Designing an antibody Fv against a universal stress protein

The target is a universal stress protein from Cyclophyllidea: MTSEPPVSPRIIIMPVDDSPHCERAFNWYLKRAHRPEDKLILVHVIQPRYVSPPGGIVIEHAVTNKSSSTNERIEVGKQVLDKYAQKCKKANFIYETTLKADADPGKAIIQVGDDYFANLIVIASRGMSKARRTILGSASHYVVYHSGIPVLVVPPAKRSSASFEAEVEQAKKD

The starting Fv, numbered sequentially along each chain: VH: QVQLQESGPGLVKPSQTLSLTCSFSGFSISDKRFKYGWIRQPSGKGLEWLAHIASSGKTYYNPSLKSRLTISKDTSKNQVSLKITSVTAADTAVYFCARSYRFSPTKASWGQGTLVTVSS VL: DIQMTQSTSSLSASVGDRVTITCRASQSVSFNVNWYQQKPGKAVKLLIYWARLLLSGVPSRFSGSGSGTDYTLTISSLQQEDFATYFCQQRKSLPWTFGQGTKLEIK

Predicted starting complex, target first:
């Protein structure tokens, strides 16, 4: 009789946004890293927006205020999570979605990891942004430095073959 | 081998306080990865979660009995306790203690249960 | 509170039968479903966690499936020792609630 070794379940945190970087990270996890015993926690973080009317009144309920701007961010976040939930359904994954509001997405991601006692964070190195950093770009940097659990960073798409060949040719001249 | 043993009074009169104790052997309840709870089952009926206590000492109670329940743990005696105040015949049940792994049930254990009857 | 409903309270079957027990949550529980087996005079035994993962030592004839609000426990070829009451439980949010149970009886 052969006994199989015990299989330890894993809880995987995957922060997502509506970017090709997150789609690449998800597809990499799907093809290369997923185990049947994984539970995938899909996290989207929205940043609350403060409204400072003239006169300096502090809006203590800005996060709970159902203004059109806040509601739009919540609906977009739900749409992002639903997109990845559908990908999980097609892949027959065990998964859960969670939407968080936090001014600091990296801290929120780490807190979700702590709350779920997660084993691994899988994060894209850059989110969607033409600026130097997106929410997931800044978040991935923060998460790598502050995480108490392993972090797997999926880099952006490889440079083109022409770019790689140019690098090789330059190294030969040096 | 982890073993959980419930002990209780067997019989309690209405309006009194029911006190239950769960003793652990082969395991220390100071292990922060686990939480501890109580479930009951009236005769011929379904299971009802009552309370649990986290390793931090934070407690959680079923709202249907909320003010009547107290769960506690005593790490020096390696015991978890439940008190139910103002008992009635509806509190007659088999009472189970349980240990569960905080983040998954892969190391879950239940005791064998102890019957408590509330009768005059 | 999330309610768990097992619409069948009792089910008659014979050894060798394929048996399916269903459980419906009043809202999505995101695979946070356990299945338990209870026999008279015995401790409650966990069979399945996260809706479909078998605990080590549970026979492979047991399987779990489902998502969202609808979950099932299947016994592929019923054995004499499988006659028992089966409970689902959600652990998505407190209070952790159980289904009413499905008693599996010898036909």
């Amino acid at each position: 009789m052969t006994s199989e070794p015990p299989v330890s379940p894993r809880i995987i945190i995957m922060p997502v946004d509506d970017s090709p970087h997150c789609e690449r990270a998800f597809n990499w996890y799907l093809k290369r890293a997923h185990r049947p015993e994984d539970k995938l926690i899909l996290v989207h973080v929205i940043q609350p927006r403060y409204v400072s009317p003239p006169g300096g009144i502090v809006i203590e309920h800005a996060v709970t205020n159902k203004s059109s701007s806040t509601n739009e961010r919540i609906e977009v976040g739900k749409q992002v999570l639903d997109k990845y939930a559908q990908k999980c359904k097609k892949a027959n994954f065990i998964y859960e979605t969670t939407l968080k509001a936090d001014a600091d997405p990296g801290k929120a991601i780490i807190q979700v990891g702590d709350d779920y006692f997660a084993n691994l964070i899988v994060i894209a190195s850059r989110g969607m942004s033409k600026a130097r950093r997106t929410i997931l770009g800044s978040a991935s940097h923060y998460v790598v430095y502050h995480s108490g659990i392993p972090v797997l960073v999926v880099p952006p798409a490889k440079r083109s073959s022409a770019s790689f060949e140019a690098e090789v040719e330059q190294a030969k001249k040096d | 081998q982890v073993q959980l043993q419930e002990s209780g009074p067997g019989l309690v009169k209405p309006s009194q306080t029911l006190s239950l104790t769960c003793s652990f052997s082969g395991f220390s309840i100071s292990d922060k990865r686990f939480k501890y709870g109580w479930i009951r089952q009236p005769s011929g009926k379904g299971l009802e979660w009552l309370a649990h206590i986290a390793s931090s000492g934070k407690t959680y109670y079923n709202p249907s009995l909320k003010s009547r329940l107290t769960i506690s743990k005593d790490t020096s005696k390696n015991q978890v306790s439940l008190k139910i105040t103002s008992v009635t015949a509806a509190d007659t049940a088999v009472y189970f203690c349980a240990r569960s792994y905080r983040f998954s049930p892969t190391k879950a254990s239940w005791g064998q249960g102890t019957l408590v009857t509330v009768s005059s | 509170d999330i309610q768990m409903t097992q619409s069948t309270s009792s089910l008659s079957a014979s050894v060798g039968d394929r048996v399916t027990i269903t459980c419906r949550a009043s809202q999505s529980v995101s695979f946070n479903v356990n299945w338990y087996q209870q026999k008279p005079g015995k401790a409650v035994k966990l069979l399945i966690y996260w809706a479909r993962l078998l605990l080590s030592g549970v026979p492979s004839r047991f399987s779990g499936s489902g998502s969202g609000t609808d979950y099932t426990l299947t016994i592929s070829s019923l054995q004499q020792e499988d006659f028992a009451t089966y409970f689902c439980q959600q652990r998505k949010s407190l209070p952790w609630t159980f289904g009413q149970g499905t008693k599996l009886e010898i036909k």

All structures and binding changes described here are computed predictions, not laboratory observations.

With the starting Fv as the template, what does light N32→I + L53→I do? Light N32 hydrogen-bonds to target K39 and E96, and light L53 rests against target E37 and I94.

Prediction: The design is expected to be a much weaker binder, with no reliable placement on the target. An isoleucine side chain cannot make the asparagine's hydrogen bonds, a likely cost, though the altered branching at light 53 may also matter.

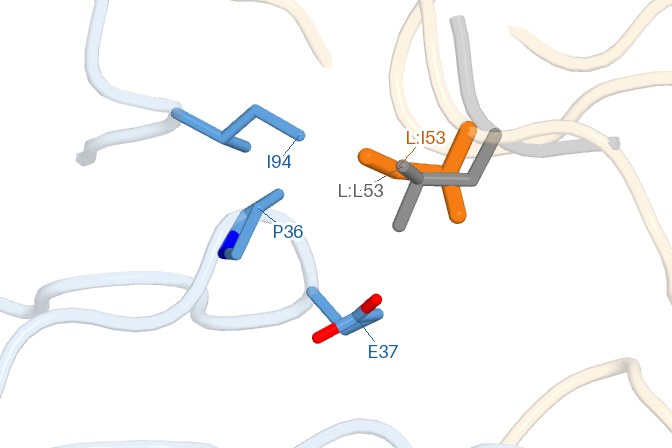
Light L53→I overlaid on the template's pose, with the old side chain gray, the new one orange, and target P36, E37 and I94 blue. Dashes in these pictures mark polar contacts in a single prediction; some don't hold up in repeat predictions, and the text doesn't count them.

What about light F31→Y + R52→A? Light F31 lies against target I94 and Y95. Light R52 contacts target N92 and I94 and hydrogen-bonds to that asparagine, including its backbone.

Prediction: The predicted effect is strongly negative, and the bound arrangement is uncertain. Alanine gives up the arginine's reach and hydrogen bonds, while tyrosine's added hydroxyl may fit poorly.

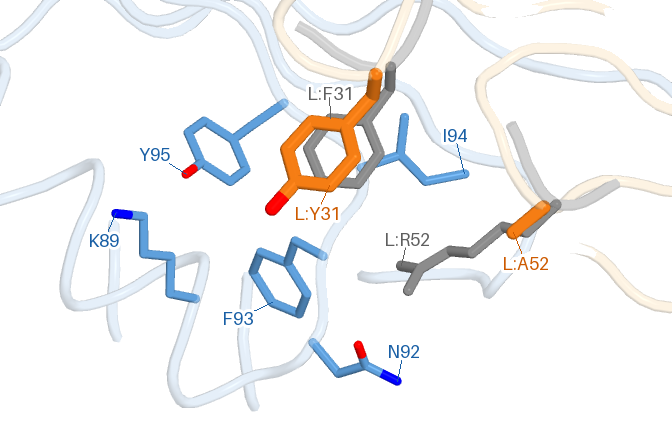
Light F31→Y + R52→A overlaid on the template's pose, near target N92, I94 and Y95.

How does heavy F103→S + light F31→H fare? The heavy-chain ring meets target F117, and the light-chain ring meets target I94 and Y95.

Prediction: A much weaker binder is expected, and its contacts cannot be assigned. Both phenylalanines become more polar residues, which probably weakens hydrophobic packing at two separate patches.

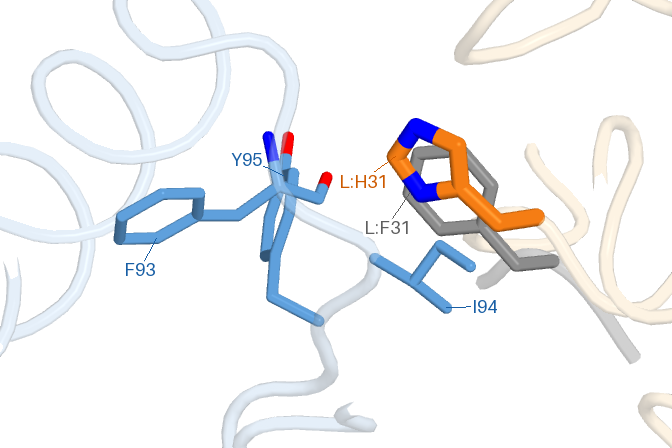
Light F31→H beside target F93, I94 and Y95.

What happens with heavy F103→S + K107→F? Heavy F103 leans on target F117, whereas heavy K107 has no lasting contact with the target.

Prediction: The predicted effect is large and negative, leaving no trustworthy model of the complex. Serine may be too polar a neighbor for target F117, or the new phenylalanine may disturb CDR-H3.

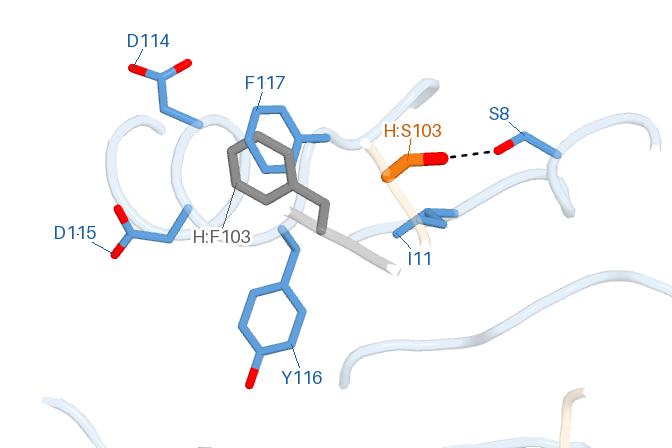
Heavy F103→S near target I11, Y116 and F117.

What follows from light F31→V + L53→Y? Both original residues touch target I94, with light F31 also reaching target Y95 and light L53 reaching target E37.

Prediction: This is expected to be a far weaker binder, without a dependable docking position. Shrinking one side chain and enlarging the other could spoil the fit around target I94.

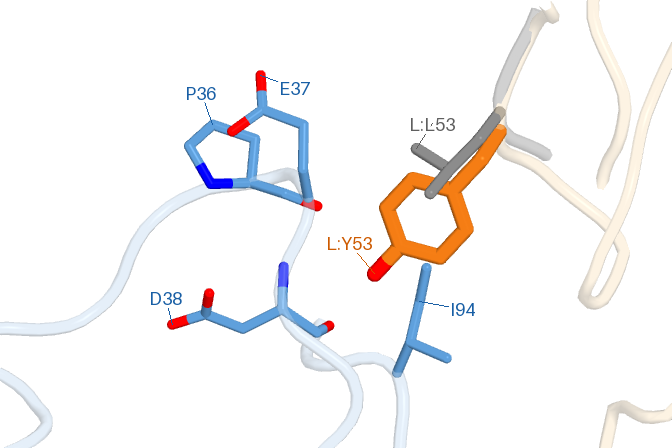
Light L53→Y overlaid on the template's pose, near target E37 and I94.

How does heavy F103→A + light S30→G compare with the template? Heavy F103 contacts target F117, and light S30 sits against target E96.

Prediction: The predicted effect is negative. The Fv shifts, and heavy A103 only grazes target I11, F117 and N119. Light G30 holds no steady contact, and light R52 loses its packing against target N92. Trimming two contacting side chains may let the interface slip.

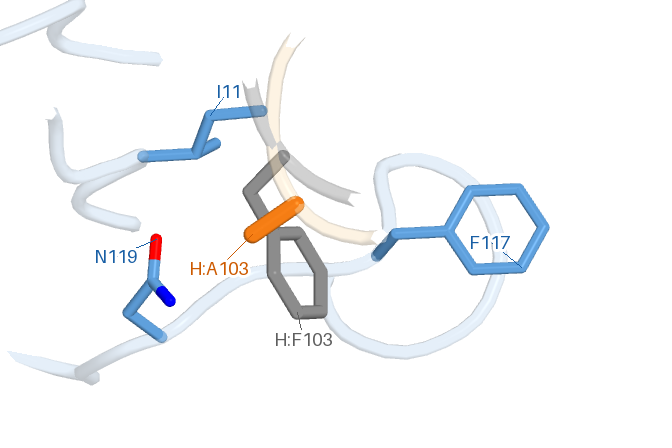
Heavy F103→A near target I11, F117 and N119, with the template overlaid on the new pose.

What does heavy F34→T + K35→A do? Both residues lie in CDR-H1, and neither consistently touches the target.

Prediction: The design is expected to be a stronger binder and becomes the template, so both changes carry forward. Neither new residue makes a steady contact, leaving the gain unexplained by the interface. An indirect effect on loop shape is possible.

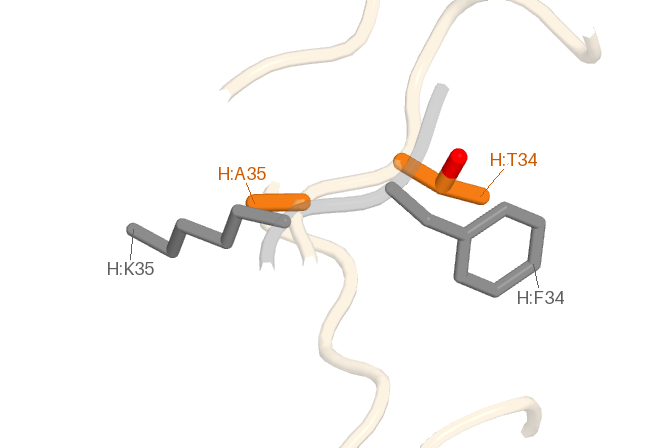
Heavy F34→T + K35→A, with no target residue close enough to be drawn.

On this template, what comes of heavy R102→S + light L53→I? Heavy R102 lies against target F117, and light L53 against target E37 and I94.

Prediction: The predicted effect is strongly negative, with no convincing bound position. Serine probably cannot cover the aromatic ring as a long arginine does. Light L53→I has now appeared in two losses, though never alone.

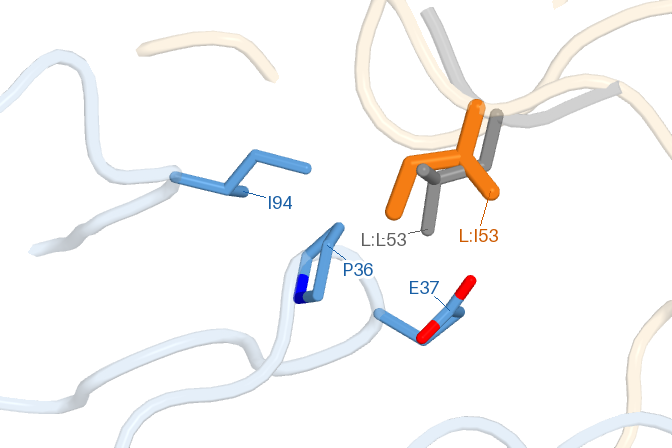
Light L53→I overlaid on the template's pose, beside target P36, E37 and I94.

What about light Y49→F + R52→N? Light Y49, a framework residue, rests on target P9, while light R52 hydrogen-bonds to target N92 and touches target I94.

Prediction: A far weaker binder is expected, and where it would sit is unclear. Asparagine can form hydrogen bonds but may be too short to replace the arginine's. The lost tyrosine hydroxyl could contribute too.

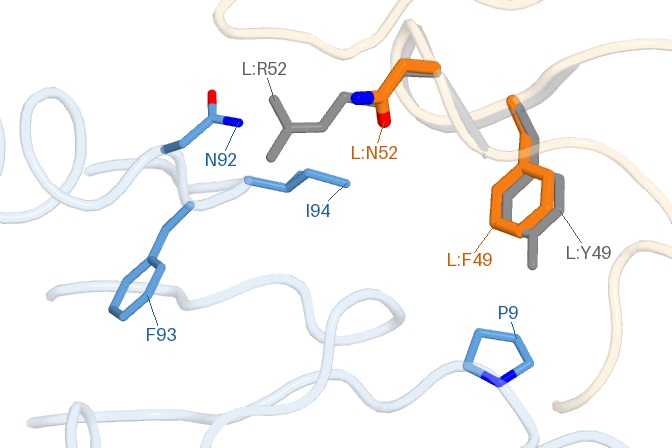
Light Y49→F + R52→N overlaid on the template's pose, near target P9, N92 and I94.

How does light S30→W + R52→V fare? Light S30 touches target E96, and light R52 engages target N92 and I94.

Prediction: The predicted effect is sharply negative, and no reliable interface emerges. Valine has no side-chain hydrogen-bond donor to offer target N92, and tryptophan may crowd the space that serine occupies.

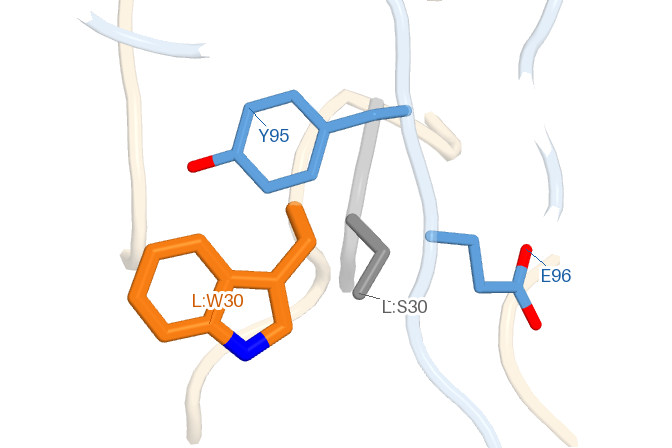
Light S30→W overlaid on the template's pose, beside target Y95 and E96.

What happens with heavy R102→V + light W50→Y? Heavy R102 contacts target F117, and light W50 spans target P9, I11, K39 and I94.

Prediction: This design is expected to be a much weaker binder and cannot be placed with confidence. Tyrosine's smaller ring probably covers less of that largely nonpolar patch, and valine may fall short of target F117.

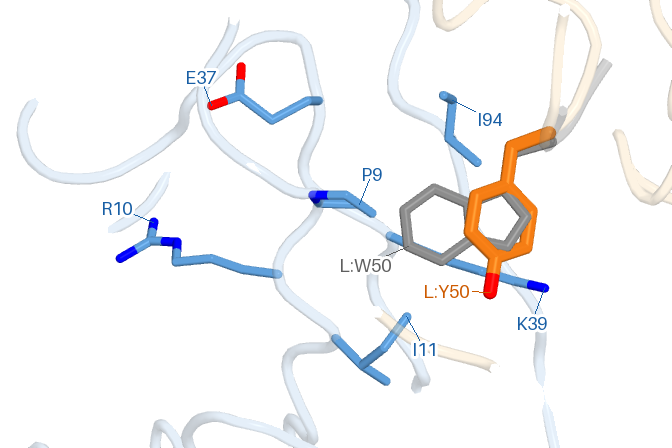
Light W50→Y among target P9, I11, K39 and I94.

What is the effect of heavy R102→M + light S30→R? The original arginine meets target F117, and the serine meets target E96.

Prediction: The predicted effect is strongly negative, with the new contacts unresolved. An arginine near target E96 could in principle form a salt bridge, but light K92 already makes one there, and the extra bulk may not fit. Methionine also removes the positive charge beside the ring of target F117.

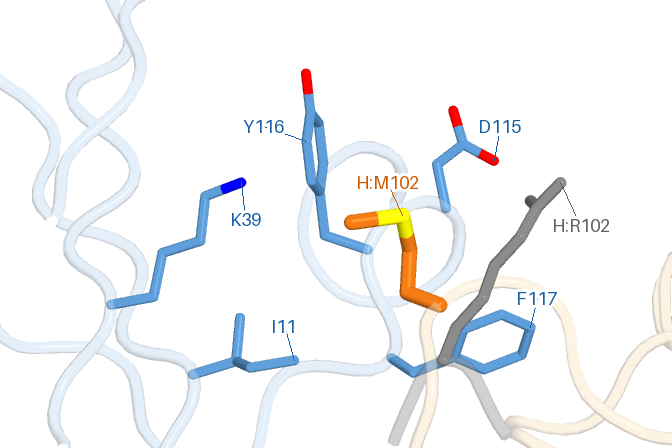
Heavy R102→M near target D115, Y116 and F117.

What does light S30→K + N32→D do? Light S30 touches target E96, and light N32 hydrogen-bonds to both target K39 and E96.

Prediction: A much weaker binder is expected, with no well-defined bound arrangement. Asparagine both donates and accepts hydrogen bonds, which suits a site between opposite charges. Aspartate only accepts and may repel target E96, while lysine may be too long for light 30.

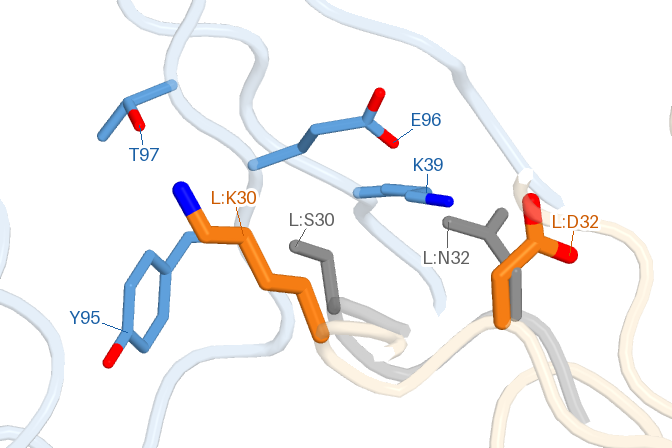
Light S30→K + N32→D overlaid on the template's pose, near target K39 and E96.

What about heavy S56→N + light S30→G? Heavy S56, in CDR-H2, has no steady target partner, while light S30 rests against target E96.

Prediction: The predicted effect is large and negative, and the Fv's placement is uncertain. Glycine removes a contacting side chain and may loosen CDR-L1, although the heavy-chain change could share the blame.

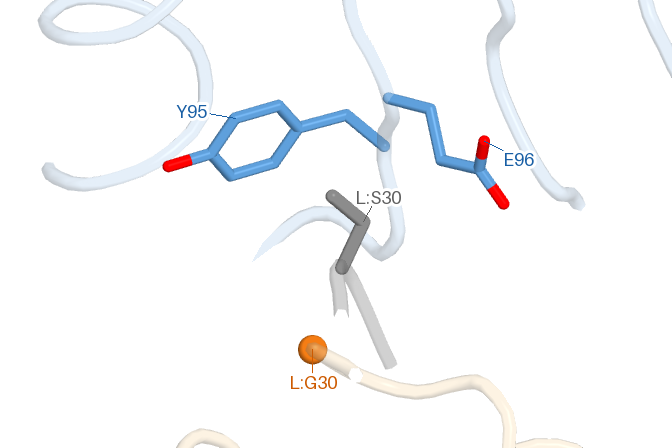
Light S30→G beside target Y95 and E96.

How does light S30→G + W96→F compare? Light S30 contacts target E96, and light W96, in CDR-L3, makes no sustained contact with the target.

Prediction: The design is expected to be a far weaker binder, with no dependable model of its interface. Light S30→G has now lost alongside three different changes, which suggests that the serine matters. A smaller ring at light 96 might also alter how the two chains pair.

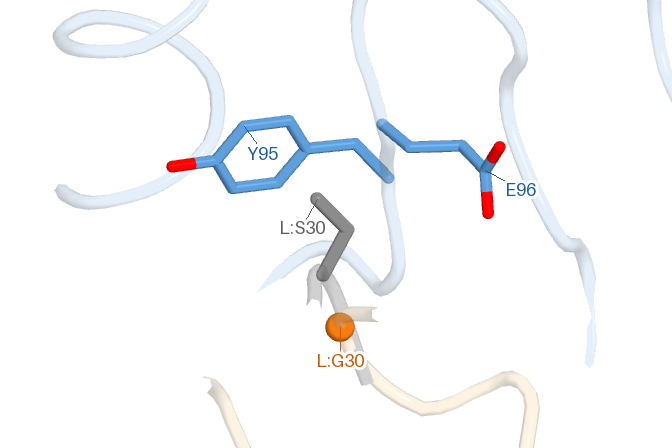
Light S30→G, with target Y95 and E96 drawn.

What comes of heavy R33→F + light F31→Y? Heavy R33 only brushes target F117, and light F31 lies against target I94 and Y95.

Prediction: The predicted effect is strongly negative, and the contacts cannot be traced reliably. Tyrosine, histidine and valine at light 31 have all accompanied losses, hinting that the site prefers a nonpolar aromatic ring. The role of heavy R33→F cannot be separated out.

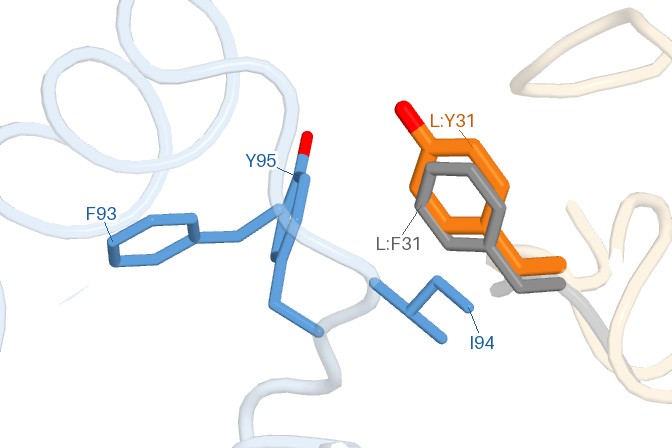
Light F31→Y overlaid on the template's pose, near target F93, I94 and Y95.

What happens with heavy F103→A + A108→D? Both lie in CDR-H3, where F103 contacts target F117 and A108 has no steady target partner.

Prediction: This is expected to be a much stronger binder and becomes the template. Heavy A103 only skims target I11 and F117, and heavy D108 makes no lasting contact, so their contacts do not explain the gain. The pair may favor a better loop shape. Heavy F103→A lost when combined with light S30→G on the earlier template, so the alanine alone cannot take the credit.

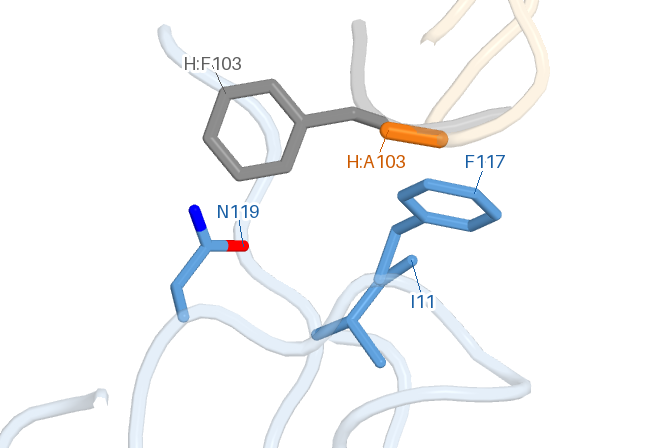
Heavy F103→A beside target I11, F117 and N119.

The best design overall carries heavy F34→T + K35→A + F103→A + A108→D and is expected to be a much stronger binder than the starting Fv, with a confidently modelled interface.

Its sequence is: VH: QVQLQESGPGLVKPSQTLSLTCSFSGFSISDKRTAYGWIRQPSGKGLEWLAHIASSGKTYYNPSLKSRLTISKDTSKNQVSLKITSVTAADTAVYFCARSYRASPTKDSWGQGTLVTVSS VL: DIQMTQSTSSLSASVGDRVTITCRASQSVSFNVNWYQQKPGKAVKLLIYWARLLLSGVPSRFSGSGSGTDYTLTISSLQQEDFATYFCQQRKSLPWTFGQGTKLEIK

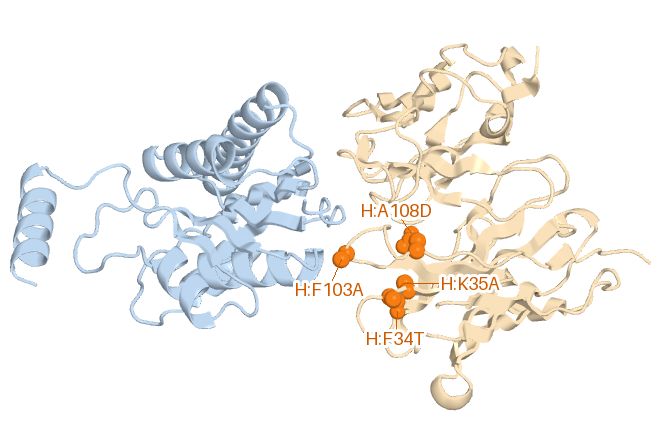
The final complex, with the target pale blue, the binder pale orange and the side chains that differ from the start as orange spheres.

So what does this target want from a binder? The predictions favor keeping the light-chain surface intact. Light W50 spreads a broad aromatic ring over target P9, I11, K39 and I94. Light Y49 adds a ring against target P9, and hydrophobic light F31 and L53 also meet target I94. The polar contacts come from a long donor at light R52 for target N92, a neutral amide at light N32 for target K39 and E96, and a positive charge at light K92 for target E96, which small light S30 also touches.

On the heavy chain, the favored design sets the long side chains of R33 and R102 against target F117, and the small S104 and T106 against target P9. A ring at heavy 103 is not required in that setting.

The predictions argue against shortening light R52 or heavy R102, resizing light S30, or replacing light N32 or the light-chain rings, even with similar residues. Every design that alters a light-chain contact is predicted to bind more weakly, while both gains come from heavy-chain loop positions that end up with little or no target contact. Because all changes come in pairs, the preference at any single position remains an inference.